# Designing a nanobody against a bacterial DUF4911 protein

The surface this nanobody covers is mostly helical, with a short stretch of loop, and mixes hydrophobic side chains with charged ones. It belongs to a bacterial DUF4911 domain-containing protein.

Target sequence: MIFKLIDDNKKVKMVKKYYKLKRKDISIIQFIIEGYEGMATVTTTDPRAAIIQVSIIPDFLSEIKNVINDLKNKYQMEEINYPEKQQQV

Starting nanobody: QVQLQESGGGLVQPGGSLRLSCAASGRTISDFTMSWFRQAPGKEREFVAVARRRGGRTFYADSVQGRFTVSRDDAKNTVYLQMNSLKPEDTAVYYCAILEIRSRGSFQVYWGQGTQVTVSS

A model of the two together, with the target as the first chain:
Amino acid sequence: MIFKLIDDNKKVKMVKKYYKLKRKDISIIQFIIEGYEGMATVTTTDPRAAIIQVSIIPDFLSEIKNVINDLKNKYQMEEINYPEKQQQV
Amino acid sequence: QVQLQESGGGLVQPGGSLRLSCAASGRTISDFTMSWFRQAPGKEREFVAVARRRGGRTFYADSVQGRFTVSRDDAKNTVYLQMNSLKPEDTAVYYCAILEIRSRGSFQVYWGQGTQVTVSS
Repeated sequence: MIFKLIDDNKKVKMVKKYYKLKRKDISIIQFIIEGYEGMATVTTTDPRAAIIQVSIIPDFLSEIKNVINDLKNKYQMEEINYPEKQQQV
Repeated sequence: QVQLQESGGGLVQPGGSLRLSCAASGRTISDFTMSWFRQAPGKEREFVAVARRRGGRTFYADSVQGRFTVSRDDAKNTVYLQMNSLKPEDTAVYYCAILEIRSRGSFQVYWGQGTQVTVSS
């Protein structure tokens, strides 16, 4: 997902969630999540540990949660707390 | 149903160029995001490039940025990958993929069978 959508929305406060994956799955999971254009972006926070950040536009949180739940049926994905950034509640 | 057929792979020397094609049949692909992935022997599949639907943005893996160009010809139901300045590290089977977004957060990915690219002196 591309920074342009965030810029078009002028500092929309994002919901950030972090997941530990299998390294081999990073690319396909990013491809799938970012296919939902205008809803979320994926950044690889730690490529060696296979930790990704999913930044979600709040209006689409429910839809992106459904995508992630479907992904968890197909891939190993563990939501984690990432200690160097505080998540908003 | 959609079927994807890659073509254009082959043996090329370092510094050379190849153009890969991915022709789709069964469905018109203009409304789908298309992507290229590659897998070298003994390695995990990795992302190469994405061409978003309807003239949307393209995005590239860092390892190919500036050397590879993805494009679409929706009238021919085909996506292309122009590969320039090829390196031995680009040796892999290249796959095209499309992402079908279904309602309620569901999705389907369709893969081609792959085309071999070998960069060797």

On the target, Ile28, Phe31 and Ile32 form a hydrophobic patch, followed by Tyr36 and Glu37 in the loop, while another helical stretch runs from Glu63 to Lys74. Numbering is sequential along each chain and follows no antibody scheme. Every structure here, and every gain, loss or tie, is computed rather than measured.

The starting nanobody is the first running best, and substitutions are carried forward only when a design overtakes it.

## Design 1: S35Y, I98V, S106V, F107L

What happens when S35Y in CDR1 joins I98V, S106V and F107L in CDR3?

Prediction: Computed binding goes far down, and no reliable pose emerges. The binder's Phe107 normally rests against the target's Ile32, Asp70, Leu71 and Lys74, a space leucine may fill less well. Tyrosine at 35 may also crowd the target's Phe31, but the four effects cannot be separated.

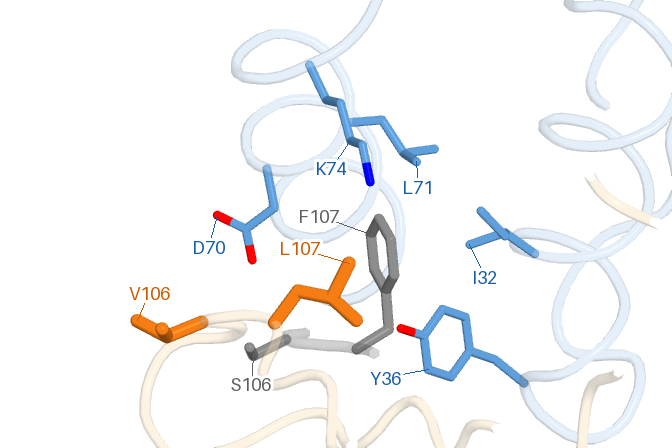
F107L and S106V are shown with target Ile32, Tyr36, Asp70, Leu71 and Lys74, with old side chains gray, new ones orange and target residues blue. These views use one predicted model apiece and draw its polar contacts as dashes; the text goes by what most predictions agree on, which may be fewer bonds.

## Design 2: I101S

How does I101S fare alone in CDR3?

Prediction: It comes out behind, with no dependable placement on the target. Ile101 lies against the target's Tyr36, and a small, polar serine probably cannot cover that ring as well.

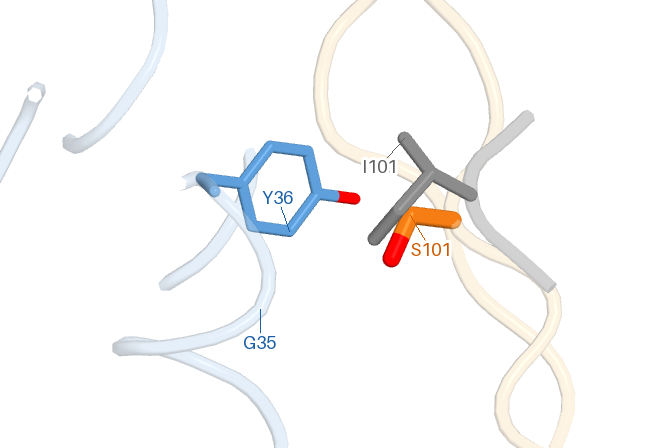
I101S is shown beside target Gly35 and Tyr36.

## Design 3: S106R

What does S106R do in the same loop?

Prediction: Predicted binding is unchanged. Both serine and arginine keep a hydrogen bond to the target's Tyr36 through their backbone, which may explain why the side chain matters little.

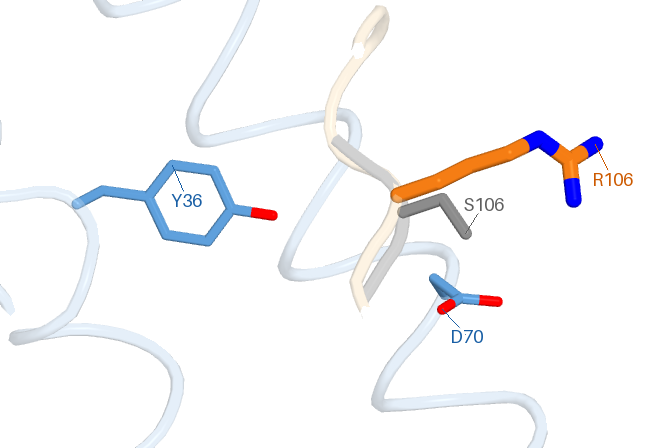
S106R is shown with target Tyr36 and Asp70.

## Design 4: R52Y, I101S, V109T

What if R52Y in CDR2 accompanies I101S and V109T?

Prediction: The design is predicted to bind more weakly, and its pose is uncertain. Tyrosine cannot form Arg52's salt bridges to the target's Glu34 and Glu37, and threonine brings a hydroxyl to where Val109 meets the hydrophobic patch. Still, I101S alone may account for the loss.

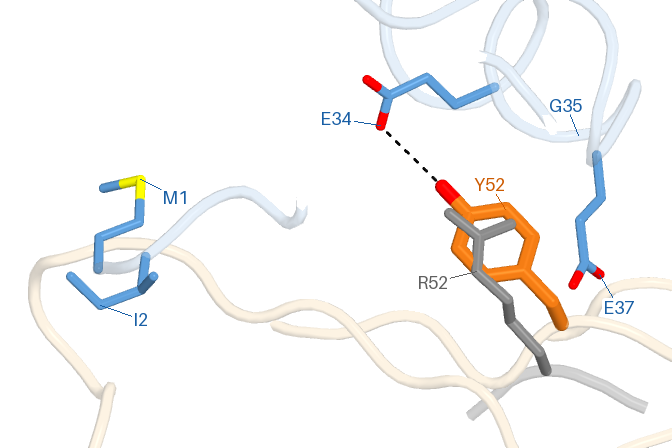
R52Y is shown near target Glu34, Gly35 and Glu37.

## Design 5: S35F, R57E, F107R

How do S35F, R57E and F107R, one in each CDR, act together?

Prediction: Predicted binding is reduced, without a trustworthy pose. Arg57 has no lasting target contact to lose. Likelier causes are added bulk beside the target's Phe31 or a charge replacing the Phe107 ring against the target's Ile32 and Leu71.

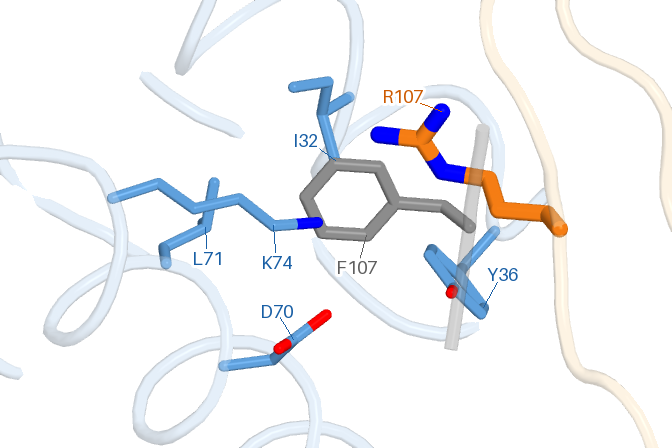
F107R is laid onto the earlier design's pose, with target Ile32, Asp70, Leu71 and Lys74.

## Design 6: T28S, R57S, G105H, S106R

What follows from combining T28S and R57S with G105H and S106R?

Prediction: This design comes out ahead and becomes the running best. His105 keeps glycine's backbone hydrogen bond to the target's Tyr36 and adds side-chain contact with the target's Asn66 and Val67. Binder positions 28 and 57 stay off the interface, and S106R alone is neutral, so histidine is a plausible but unproven contributor.

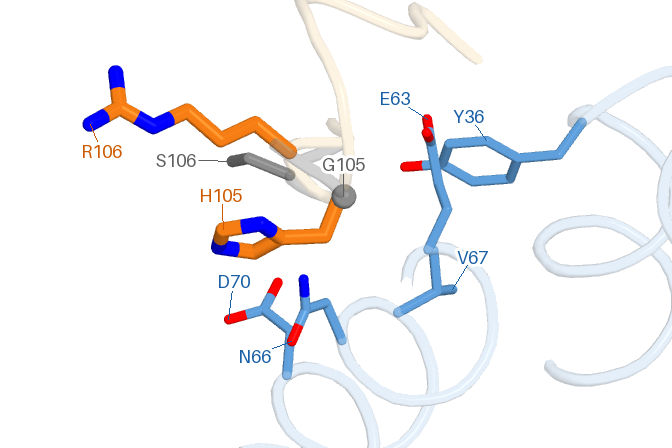
G105H and S106R are shown with target Tyr36, Glu63, Asn66, Val67 and Asp70.

## Design 7: R53V, L99R, R104S, V109Y

Where does R53V in CDR2 lead when joined by L99R, R104S and V109Y?

Prediction: The design falls far behind in the prediction and finds no convincing pose. Valine cannot keep Arg53's salt bridge to the target's Glu37. Leu99 and Val109 both sit on the hydrophobic patch, where a charge or a larger ring may fit poorly.

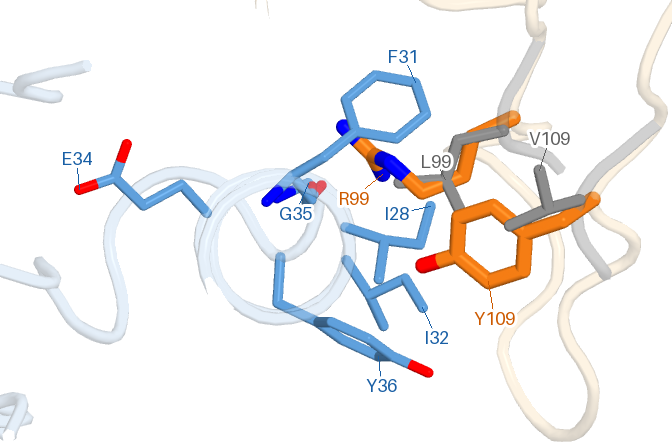
L99R and V109Y are laid onto the earlier design's pose, with target Ile28, Phe31 and Ile32.

## Design 8: R54G

Does R54G in CDR2 make a difference?

Prediction: Computed binding holds steady. Neither arginine nor glycine here touches the target consistently, so this charge appears dispensable.

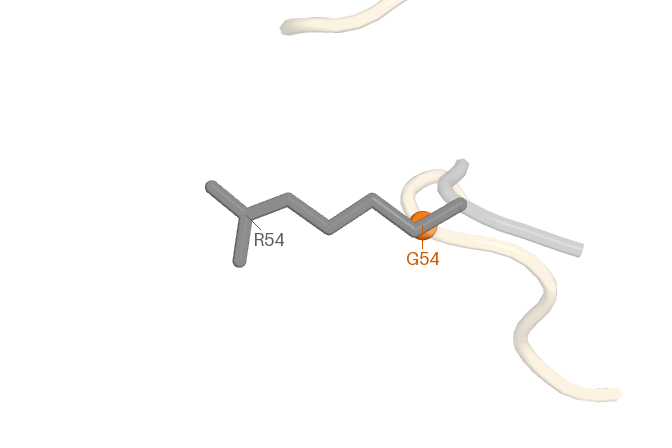
R54G is shown with no target residue close enough to draw.

## Design 9: R104T

What about R104T in CDR3?

Prediction: It comes out about level. Arg104 lies against the target's Glu63, whereas threonine only grazes the target's Tyr36 and Val67. Binder residues 105 and 106 also lose their backbone bonds to Tyr36, so the contacts do not explain the tie.

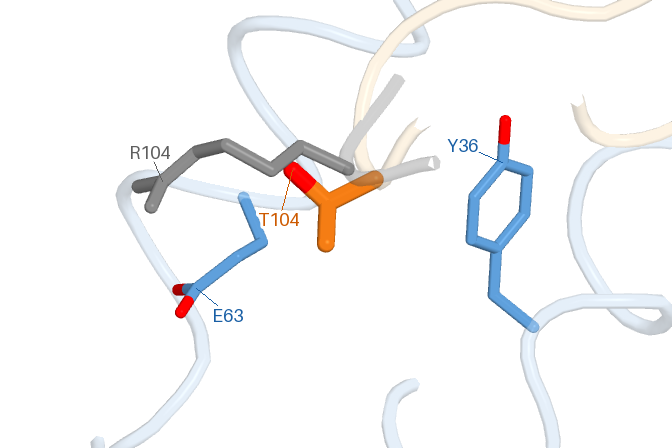
R104T is shown with target Tyr36 and Glu63.

## Design 10: S35Y, R53D, R104K, R106K

How do S35Y and R53D perform alongside R104K and R106K?

Prediction: Much weaker binding is predicted, and the pose is unresolved. The lysines preserve charge, but aspartate at 53 could repel the target's Glu37. Tyrosine at 35 is again a suspect for crowding the target's Phe31.

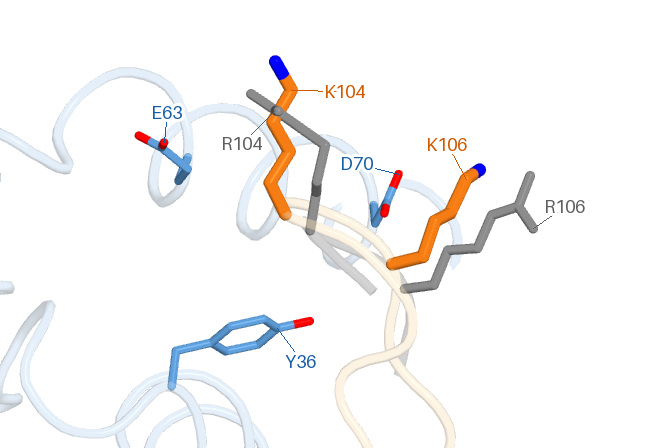
R104K and R106K are shown with target Tyr36, Glu63 and Asp70.

## Design 11: R53E, H105W, F107L

What is the effect of R53E with H105W and F107L?

Prediction: Computed binding drops sharply, leaving no reliable pose. Glutamate reverses the charge that pairs with the target's Glu37, tryptophan may be too large beside the target's Asn66 and Val67, and leucine removes the ring at 107. Any of these could contribute.

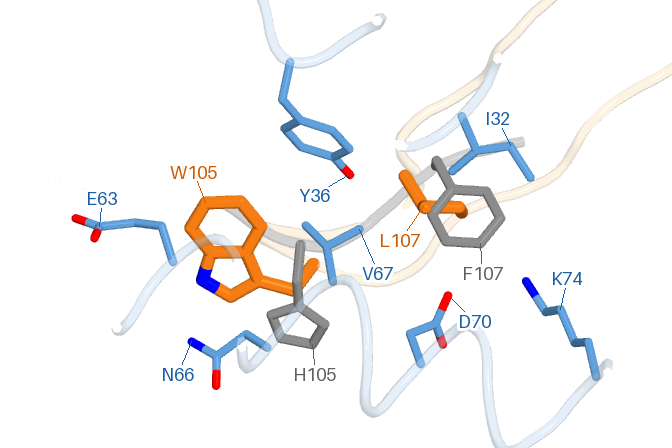
H105W and F107L are shown with target Ile32, Tyr36, Asn66, Val67, Asp70 and Lys74.

## Design 12: Q108N

Does shortening a CDR3 side chain with Q108N matter?

Prediction: Predicted binding stays about the same. Neither amide makes steady contact with the target. Elsewhere, the binder's Arg52 gains a salt bridge to the target's Glu34, to no evident benefit.

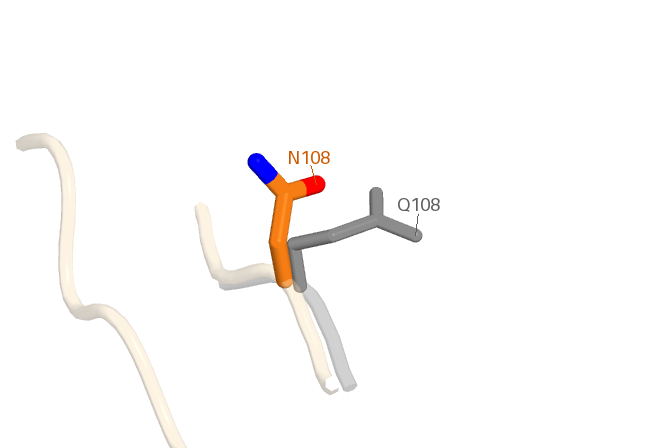
Q108N is shown with no target residue in drawing range.

## Design 13: F59L, L99V, R104Y, H105Y

How does F59L in CDR2 combine with L99V, R104Y and H105Y?

Prediction: The design comes out far behind, with no credible placement. Phe59 is off the interface, but valine may fall short of Leu99's reach to the target's Phe31, Ile32 and Gly35. Two tyrosines could also crowd the helix bearing the target's Glu63 and Val67.

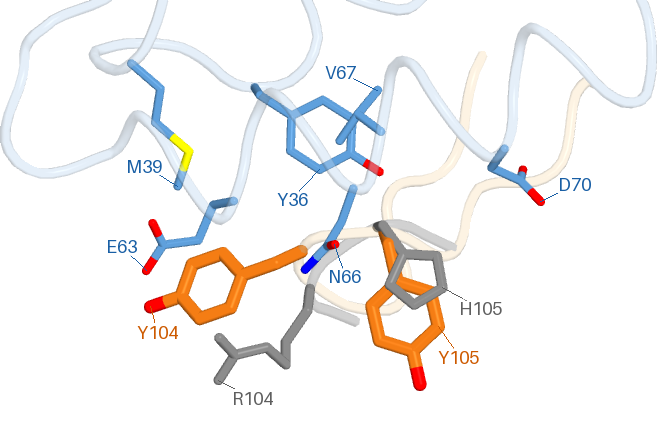
H105Y and R104Y are shown with target Tyr36, Glu63, Asn66 and Val67.

## Design 14: F32M

What does F32M do in CDR1?

Prediction: Computed binding barely moves. Neither side chain engages the target steadily, and although the binder's Arg106 loses its backbone bond to the target's Tyr36, no cost is apparent.

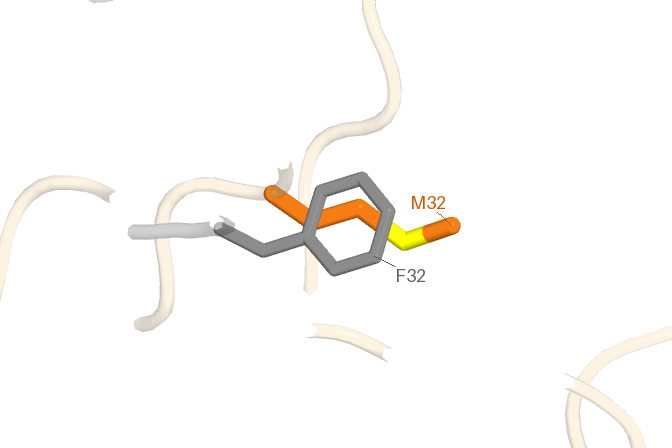
F32M is shown without target residues, as none lies close enough.

## Design 15: R102Y

How does R102Y in CDR3 compare?

Prediction: It is predicted to bind more weakly, and the pose becomes uncertain. Arg102 has no stable target contact, so the contacts offer no explanation. An effect on loop shape or overall charge is possible.

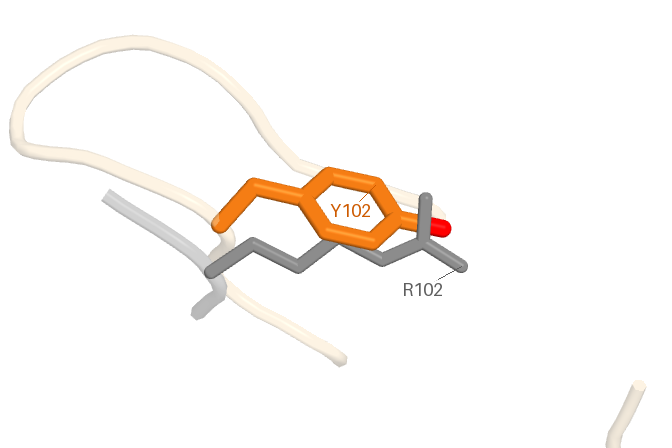
R102Y is shown with no target residue near enough to include.

## Design 16: F32M, T33N, M34A

What happens when F32M, T33N and M34A rewrite a stretch of CDR1?

Prediction: Predicted binding is improved, making this the running best. Asn33 touches the target's Phe31 as threonine does, Ala34 newly brushes that ring, and the binder's framework Phe37 gains contact with the target's Ile28. The nanobody may sit better on the patch. F32M alone is neutral, which points to the other two substitutions or to the combination.

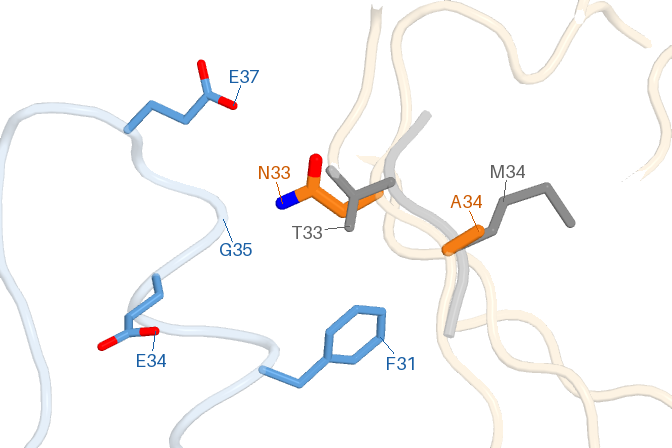
T33N and M34A are shown with target Phe31, Glu34, Gly35 and Glu37.

## Design 17: M32F, H105G, R106S

What if M32F, H105G and R106S restore three starting residues?

Prediction: Computed binding goes down. The backbone bonds to the target's Tyr36 survive, but glycine cannot touch the target's Asn66 and Val67, and the binder's Arg53 loses its salt bridge to the target's Glu37. This supports a role for His105 without isolating it.

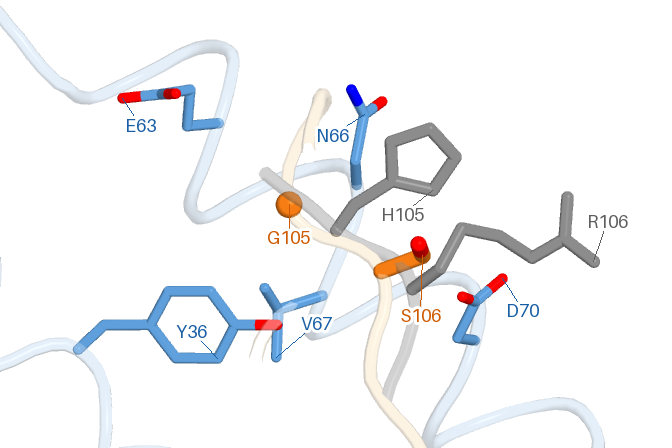
H105G and R106S are shown with target Tyr36, Glu63, Asn66, Val67 and Asp70.

## Design 18: S35V, R52L, L99I, R104F

How do four hydrophobic replacements, S35V, R52L, L99I and R104F, fare?

Prediction: The design roughly ties with the running best. Val35 stays against the target's Phe31, and Ile99 adds the target's Ile28 to leucine's contacts. The salt bridges from Arg52 and Arg104 to the target's Glu34 and Glu63 disappear, while the binder's Arg45 gains one to the target's Asp25. Gains and losses may cancel.

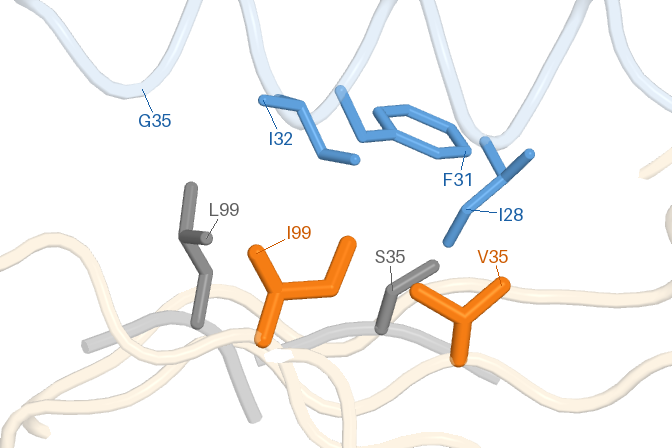
L99I and S35V are shown with target Ile28, Phe31, Ile32 and Gly35.

## Design 19: S103P

What does S103P bring to CDR3?

Prediction: The design is predicted to bind more tightly and becomes the running best. Serine only skims the target's Tyr36, and proline makes no steady contact. The binder's His105, however, shifts from the target's Asn66 and Val67 onto Tyr36. Proline restricts the backbone, so it may favor a loop shape that suits this surface.

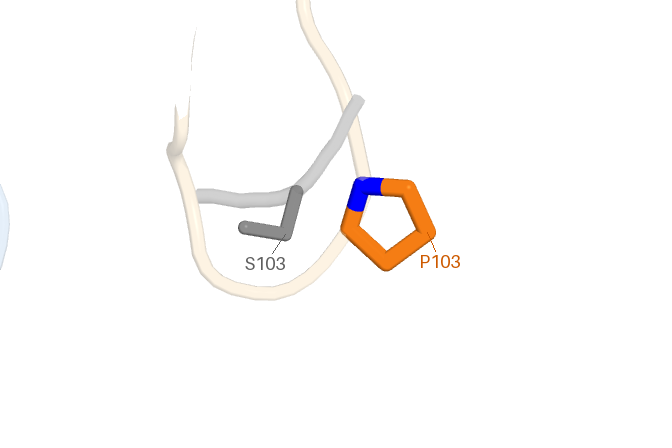
S103P is shown with no target residue close enough to appear.

## What this target wants from a binder

Design 19 is the best overall, carrying T28S, F32M, T33N, M34A, R57S, S103P, G105H and S106R. It comes out far ahead of the start in the prediction, though its modelled interface is only moderately certain.

Final nanobody: QVQLQESGGGLVQPGGSLRLSCAASGRSISDMNASWFRQAPGKEREFVAVARRRGGSTFYADSVQGRFTVSRDDAKNTVYLQMNSLKPEDTAVYYCAILEIRPRHRFQVYWGQGTQVTVSS

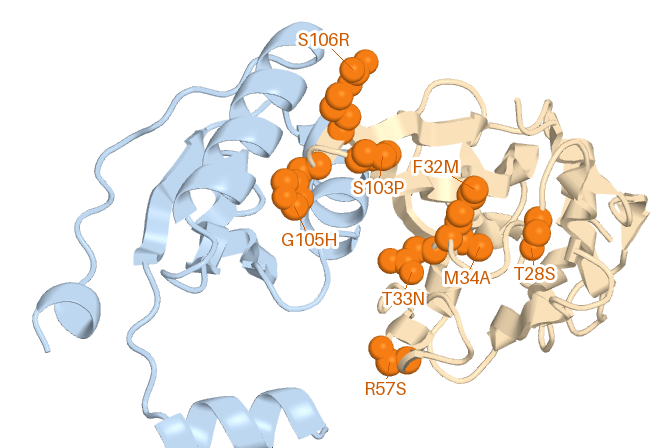
The final complex is shown with the target pale blue, the binder pale orange and the side chains that differ from the start as orange spheres.

The predictions favor a hydrophobic face against the target's Ile28, Phe31 and Ile32, supplied by the binder's Phe37, Val50, Leu99, Val109 and Trp111, with a small residue at 35. Binder Phe107 extends this face to the target's Leu71. Around the target's Tyr36, they favor hydrophobic Ile101 and histidine at 105, with Pro103 possibly shaping the loop and positions 105 and 106 offering backbone hydrogen bonds. At the edges, binder Arg53 pairs with the target's Glu37, and framework Glu44 bonds to the backbone of the target's Lys24.

Binder positions 32, 54, 104, 106 and 108 each tolerate the single substitution tried. The clearest substitutions to avoid are I101S and R102Y, each of which reduces predicted binding alone. The predictions also disfavor designs with an aromatic ring at 35, a charge at 99, or a replacement for Arg53 or Phe107, though that evidence comes only from combinations.